User: A tyrosine on one of the target's strands sits amid residues from both of my minibinder's first helices. The target is an archaeal intracellular proteinase inhibitor BsuPI domain-containing protein, possibly just one domain.

Target: MKKKVVAGGIAGLVVCSLTYVTWIGWFANTQTIERVTFGVSKGFYGKKDPVKIWVKNERNKPTKIIAFPSLLQKLTVKGWKYVLGLAWIPEFSVTVSPDEKVVLYTWDEPKDRGMYRVSFTREEELVGKDVYLFFSVI

Starting binder: MKKVLRYFRLAFERVAPDIEKDEPEEQKELIVKFLKENEPLYKAAFKKHGVSEEAADEFFSELYEAARTESLEEFRESFKRISREFLEKVS

Computed backbone of the complex, before any changes:
């Protein structure tokens, strides 16, 4: 009985861990809005690996990108906490050609281990509808 | 300039809920951190709009003074006022 309960607990941890790794590695590190895709380069980073936040224009025409990464947060026991408030200035917007991928920001500082999210601010939607991209530092 | 300052204030409002979670003295440190993180980029935007380095330095000096001495709630109001006065001065 104890061995079966332990085996069930271990199997449960494995399934939860694989679900988390799959979610963060394949689904939570990109998001698409109106055929424009935002992403981070991968789901898991070392403490000194640069995190590149990119945009890809999946439209068939040149598109001016006015949604920028605006807030980087780390998950703590108190919830999501501010790590970096990114400059969002429309004068530095970029126009991205069809099917091109452009890096918007590179976070290249030493990092604490944990789960992070980056959000984007769109000019019209500053509250309640943020796009979140998730990644982990290990 | 009006858009630039609006975006700067909105950038602060996005971090403010996280800052509010901390004790008052830590809140002040986080506001100063926010200003330091954003100062180079917004000075570049100001320069692009023809604003002198001296005027930009004065603007940030006023924000830093408010950040070090005021509560989060007071700083919100000061940010609005300092920004409005700066816009009128350089426009």
């Amino acid at each position: 009985m104890k061995k079966k309960v332990v085996a069930g607990g271990i199997a449960g941890l494995v399934v939860c861990s694989l679900t988390y790794v799959t979610w963060i590695g394949w689904f939570a590190n990109t998001q698409t809005i109106e055929r424009v895709t935002f992403g981070v380069s991968k789901g898991f980073y070392g403490k000194k690996d640069p995190v590149k936040i990119w945009v890809k224009n999946e439209r068939n025409k040149p598109t001016k990108i006015i949604a920028f990464p605006s807030l980087l947060q780390k998950l703590t026991v108190k919830g999501w906490k501010y790590v970096l408030g990114l400059a969002w200035i429309p004068e530095f917007s970029v126009t991205v050609s069809p099917d091109e991928k452009v890096v918007l920001y590179t976070w290249d500082e030493p990092k604490d281990r944990g789960m992070y999210r980056v959000s984007f601010t769109r000019e019209e939607e500053l509250v309640g509808k943020d796009v979140y991209l998730f990644f982990s530092v290990i | 300039m009006k858009k630039v300052l609006r975006y700067f204030r909105l950038a602060f409002e996005r971090v403010a809920p996280d800052i509010e979670k901390d004790e008052p003295e830590e809140q002040k440190e986080l506001i100063v951190k926010f200003l330091k993180e954003n100062e180079p980029l917004y000075k570049a935007a100001f320069k692009k709009h023809g604003v002198s380095e001296e005027a930009a330095d004065e603007f940030f000096s006023e924000l830093y003074e408010a950040a070090r001495t005021e509560s989060l709630e007071e700083f919100r109001e000061s940010f609005k006022r300092i920004s409005r006065e700066f816009l009128e001065k350089v426009s």

Expert: That is the target's Tyr82, in a site that also spans the Ala87–Ile89 loop and a short helix bearing Glu91 and Phe92. The structures are modeled, so every binding effect is a prediction. Mutated residues are the binder's, and the partners they contact are the target's. Each design is compared with the reference, the best so far.

User: Phe34's backbone hydrogen-bonds to Tyr82. Is the Phe34→Tyr variant a stronger binder?

Expert: No, it is predicted to bind about as well. Tyr34 only grazes Tyr82 and Ala87, so its hydroxyl apparently adds little. The start remains the reference.

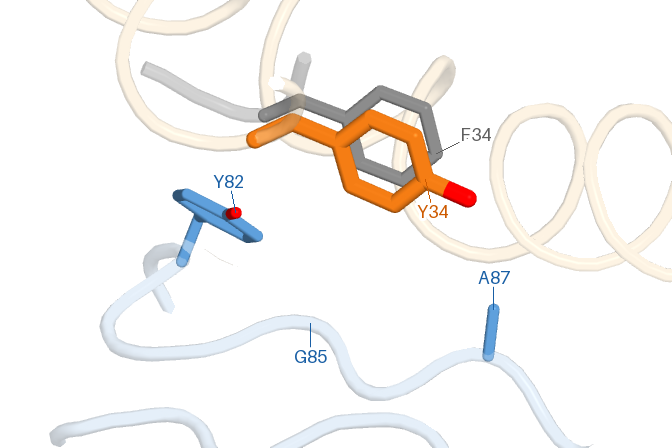
Phe34→Tyr near target Tyr82 and Ala87, with the old side chain gray, the new orange and target residues blue. Here and below, any dashes link polar atoms that lie close in one sampled model; only those that persist from model to model count as bonds in the text.

User: Lys21 hydrogen-bonds to Trp80's backbone, while Arg6 and Lys47 lack steady partners. Would you call Arg6→Tyr, Lys21→Pro and Lys47→Ala together stronger or weaker?

Expert: Neither; predicted binding is comparable, so the reference stands. None of the new residues holds a contact, suggesting the Trp80 bond is dispensable.

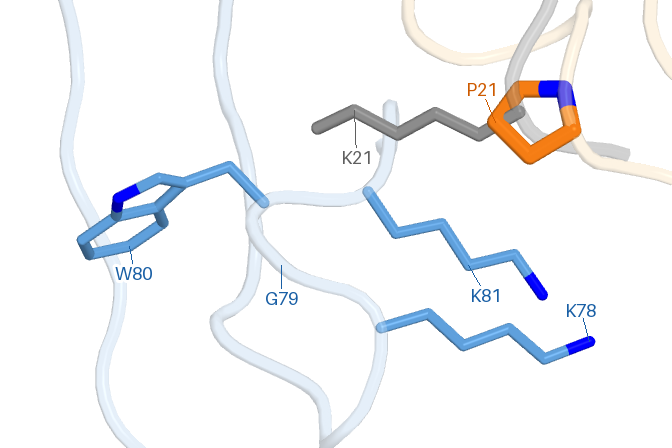
Lys21→Pro beside target Trp80 and Lys81.

User: His49 hydrogen-bonds to Glu91. How does binding shift, if at all, with His49→Arg?

Expert: It shifts upward in the prediction, making this the reference. Arg49 forms a salt bridge with Glu91; a longer, reliably positive side chain probably suits that carboxylate better than histidine. Elsewhere, binder Lys3 and Ala11 gain packing on Glu123 and Ala87, while binder Val15 leaves Leu71.

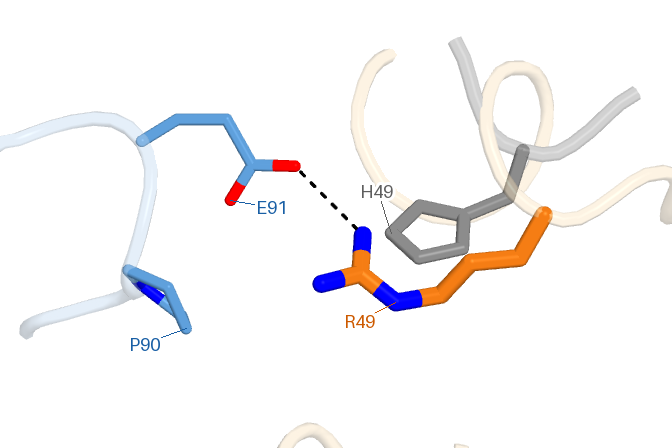
His49→Arg beside target Pro90 and Glu91.

User: Arg14 hydrogen-bonds to Ser70, Ser119 and Thr121 and pairs with Asp130. Asp18 hydrogen-bonds to Gln73 and Tyr82's backbone. Does Arg14→Met with Asp18→Gln bind more strongly?

Expert: No, it is predicted to be far weaker, with no reliable placement on the target. Both charges disappear, including the aspartate's next to target Lys81, and either loss could be responsible.

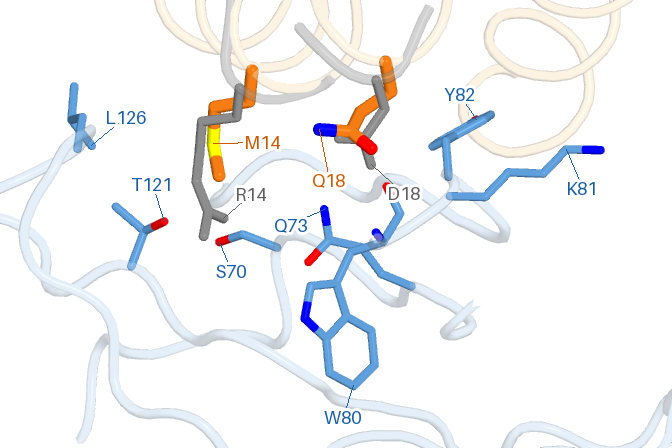
Arg14→Met and Asp18→Gln near target Ser70, Gln73, Tyr82 and Thr121.

User: Leu10 rests on Leu126, Glu37 hydrogen-bonds to Tyr82 and Gly85's backbone, and binder Arg81 has no steady partner. Stronger or weaker with Leu10→Arg, Glu37→Gln and Arg81→Glu?

Expert: Neither, as modeled, and the reference stays. Arg10 pairs with Glu123 as binder Lys3 loses it, perhaps an even trade. Gln37 adds a bond to Val83's backbone, since an amide can donate as well as accept.

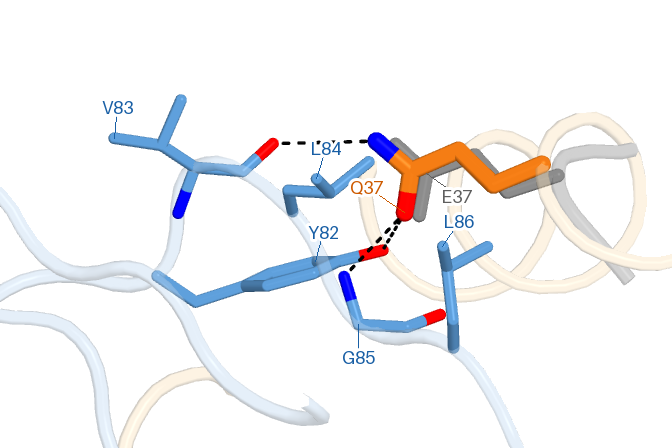
Glu37→Gln along target Tyr82 through Leu86.

User: Val15, Asp18 and Glu37 all touch Tyr82. How does binding shift with Val15→Trp, Asp18→Leu and Glu37→Tyr?

Expert: Sharply downward in the model, which finds no convincing arrangement. Large rings may crowd Tyr82, and leucine cannot make aspartate's side-chain hydrogen bonds.

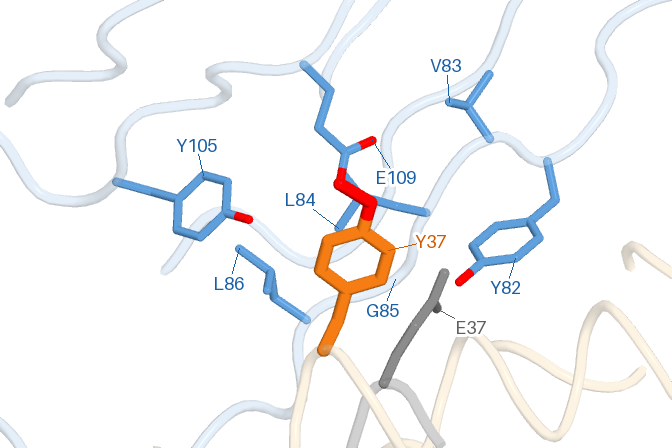
Glu37→Tyr near target Tyr82, Leu84 and Gly85.

User: Tyr7 lies against Trp88, Pro90 and Leu126 and hydrogen-bonds to Glu123. Is Tyr7→Met a stronger binder when joined by Val15→Arg and Glu37→Phe, both at Tyr82 contacts?

Expert: No, predicted binding is much weaker and the docking uncertain. Methionine and phenylalanine give up polar groups, while arginine puts charge at a nonpolar contact; any could matter.

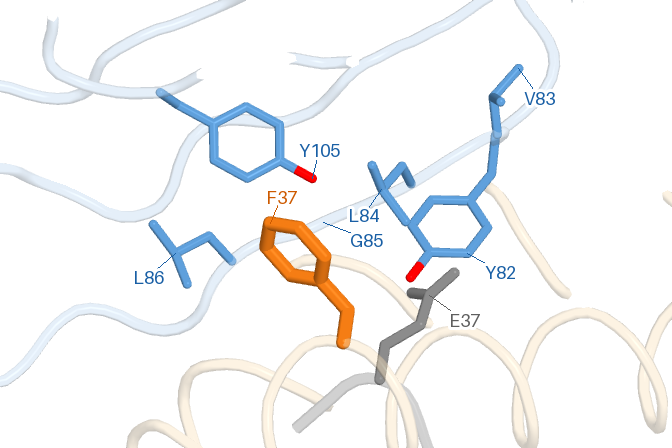
Glu37→Phe near target Tyr82, Val83 and Leu84.

User: Asp18 bonds to Gln73 and Tyr82, and Phe34's backbone to Tyr82. What would you call Asp18→Glu with Phe34→His?

Expert: Far weaker by prediction, with no dependable complex. Glutamate keeps the charge, so reach may matter at 18, though histidine could instead be disrupting the packing around 34.

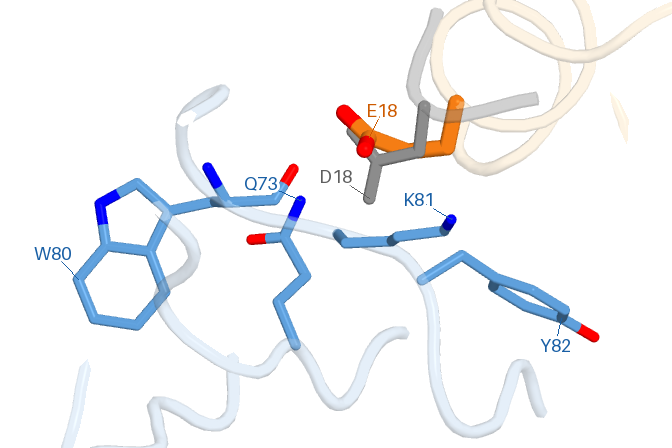
Asp18→Glu near target Gln73, Lys81 and Tyr82.

User: Asp22 forms a salt bridge with Lys81, and Asn38 hydrogen-bonds to the backbone of Gly85 and Ala87. Does binding shift with Asp22→Tyr and Asn38→Ser?

Expert: It is computed to fall steeply, leaving the binder's position unresolved. Tyrosine removes the charge pairing, and serine may be too short to span those backbone groups.

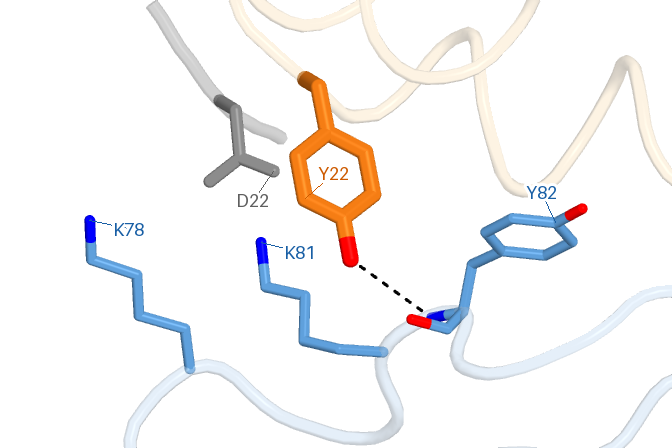
Asp22→Tyr near target Lys78, Lys81 and Tyr82.

User: Leu10 touches Leu126. Is Leu10→Phe a stronger binder?

Expert: No, expected binding is about the same, so it isn't kept. Phe10 makes no lasting contact, suggesting this position contributes little.

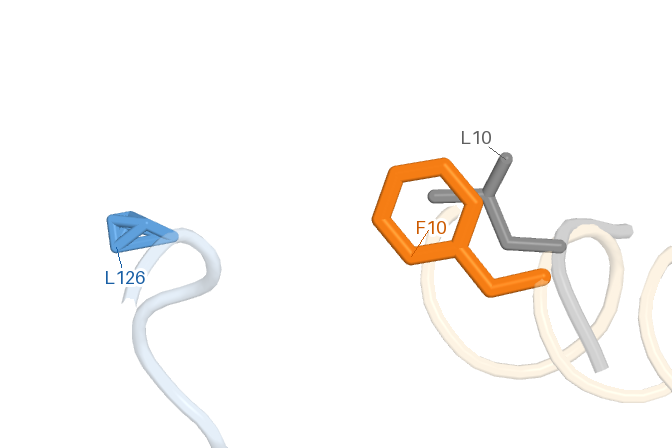
Leu10→Phe near target Leu126.

User: Lys33 hydrogen-bonds to Val83's backbone, Tyr42 covers Ala87 and Ile89, and Lys48 leans on Glu91. Would Lys33→Thr, Tyr42→Asp and Lys48→Gln together be stronger or weaker?

Expert: Much weaker, the model says, without a trustworthy binding mode. A carboxylate against that nonpolar loop is a plausible cause, but both lysines are gone too.

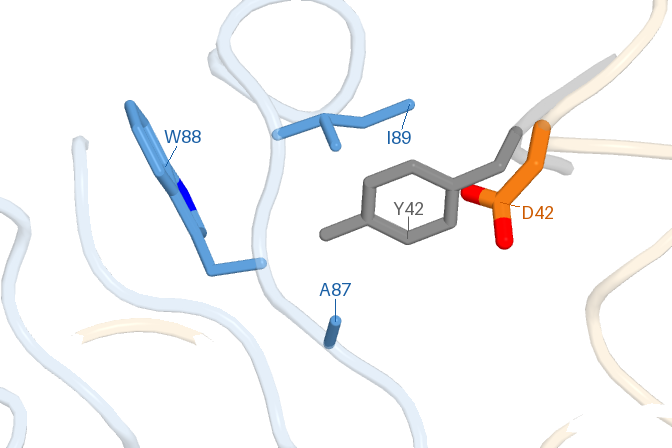
Tyr42→Asp, overlaid on the earlier design's pose, beside target Ala87, Trp88 and Ile89.

User: Asp22 pairs with Lys81. Can you tell me how binding shifts with Asp22→Lys alone?

Expert: Far downward in the prediction, and no clear complex emerges. This isolates position 22, in a binder loop. Lysine replaces the salt bridge with likely repulsion from target Lys81 and nearby Lys78.

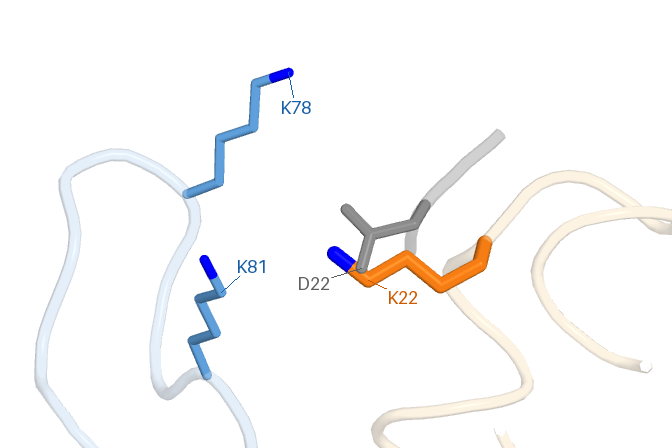
Asp22→Lys near target Lys78 and Lys81.

User: Arg14 engages Ser70, Leu71, Ser119, Thr121 and Asp130, while Leu41 touches Phe92. Is Arg14→Lys with Leu41→Asn a stronger binder?

Expert: Yes, it is predicted stronger and becomes the reference. Lys14 retains only the Asp130 salt bridge, and Asn41 still meets Phe92. The contacts don't explain the gain, but arginine's hydrogen bonds appear unnecessary.

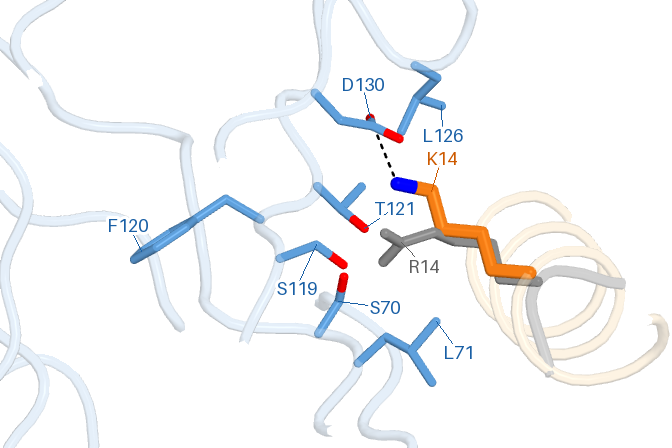
Arg14→Lys near target Ser70, Thr121 and Asp130.

User: Now Lys14 pairs with Asp130, Glu37 bonds to Tyr82 and Gly85, and Tyr42 covers Ala87 and Ile89 while bonding to Trp88's backbone. How would you rate Lys14→Arg, Glu37→Gln and Tyr42→Leu together?

Expert: Stronger, as modeled, so all three carry forward. Arg14 only brushes Ser70, Leu71 and Thr121, and Leu42 scarcely reaches Ala87. Gln37 bonds to the backbone of Val83 and Gly85, and binder Leu30 gains a backbone bond to Tyr82. That strand may fit better, but Glu37→Gln brought no gain in its earlier combination, so credit stays with the set.

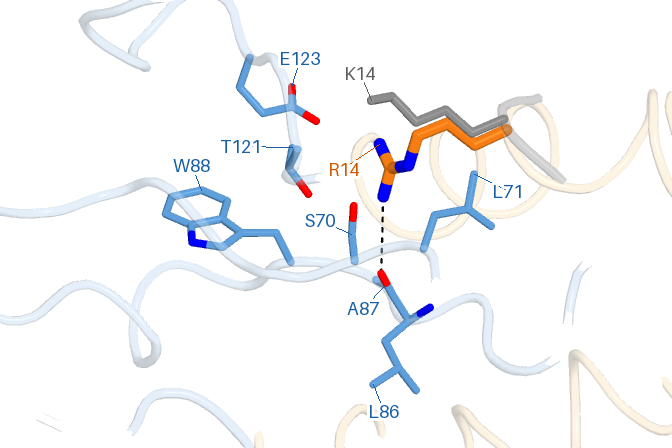
Lys14→Arg near target Ser70, Leu71 and Thr121.

User: Lys33 now rests on Tyr82; Asn38 bonds to Gly85 and Ala87 and touches Leu86. How does binding shift with Lys33→Tyr and Asn38→Tyr?

Expert: Steeply downward, by prediction. Tyr33 keeps Tyr82 and bonds to Val83's backbone, while Tyr38 trades asparagine's bonds for one to Leu86's backbone. Binder Ala11, Leu30 and Phe34 lose packing, so the rings may be wedging the surfaces apart.

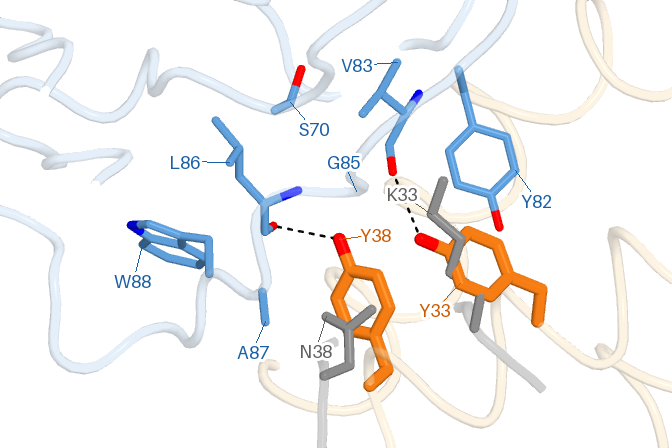
Asn38→Tyr and Lys33→Tyr along target Tyr82 through Trp88.

User: Asn41 touches Phe92. Does Asn41→Tyr make a stronger binder?

Expert: No, modeled binding is similar and the reference holds. Tyr41 reaches Leu86 as well as Phe92, so there seems to be room for a ring but little reward.

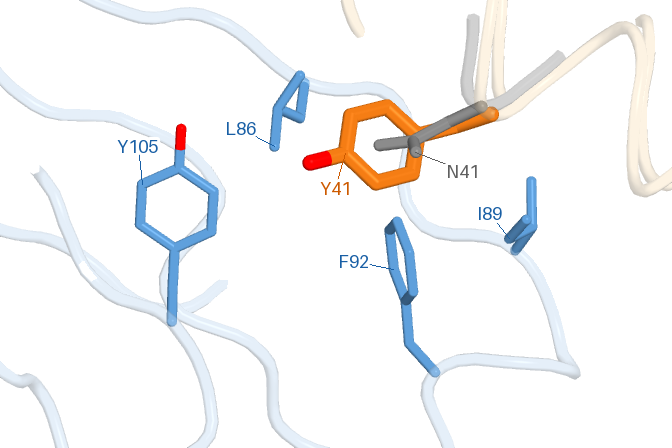
Asn41→Tyr near target Leu86, Ile89 and Phe92.

User: Asp18 contacts Gln73, Lys81 and Tyr82, Asn41 meets Phe92, and Arg49 pairs with Glu91. Stronger or weaker with Asp18→Asn, Asn41→Pro and Arg49→Lys?

Expert: Far weaker in the prediction. Asn18 still bonds to Gln73 and Tyr82 but lacks the charge beside Lys81, and Lys49 keeps the salt bridge. Pro41 hardly touches Ile89 or Phe92 and may distort the second helix. The causes can't be separated.

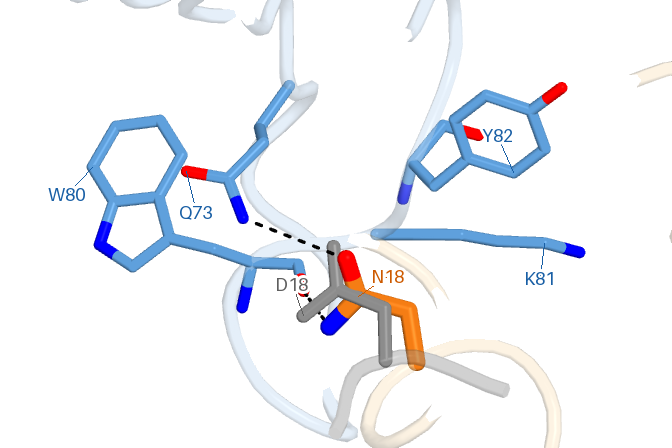
Asp18→Asn near target Gln73, Trp80, Lys81 and Tyr82.

User: Which design comes out best, and what does this target want?

Expert: The best carries Glu37→Gln, Leu41→Asn, Tyr42→Leu and His49→Arg, with arginine restored at 14. It is predicted to bind far better than the start, through a confidently modeled interface.

Final binder: MKKVLRYFRLAFERVAPDIEKDEPEEQKELIVKFLKQNEPNLKAAFKKRGVSEEAADEFFSELYEAARTESLEEFRESFKRISREFLEKVS

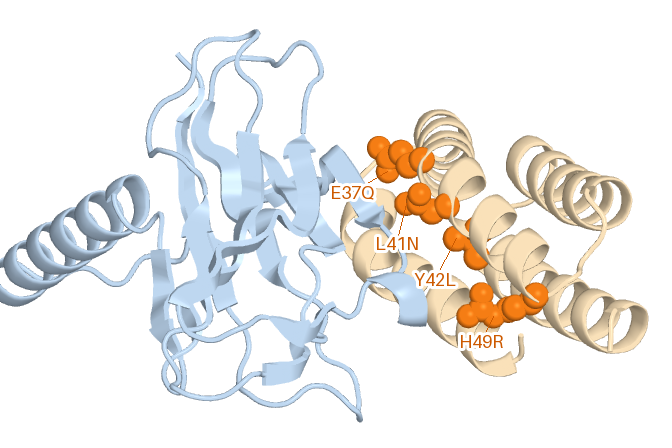
The final complex, target pale blue and binder pale orange, with side chains differing from the start as orange spheres.

The predictions favor complementary charges at both ends of the site: binder Asp22 facing target Lys78 and Lys81, and binder Arg49 facing target Glu91. These have the clearest evidence, from single mutations.

Between them, binder Val15, Ile19, Leu30 and Lys33 surround target Tyr82, while binder Tyr7, Phe8 and Ala11 cover the target's Ala87–Trp88 loop. Compact polar side chains, binder Asp18, Gln37 and Asn38, hydrogen-bond to the target's backbone. Every design replacing Asp18 or Asn38 fares far worse, though always with other mutations present.

Binder positions 10, 21 and 41 look more tolerant. The predictions argue against positive charge at 22 and, less certainly, against bulky residues at 15, 37 and 38, an acid at 42, or proline within the second helix.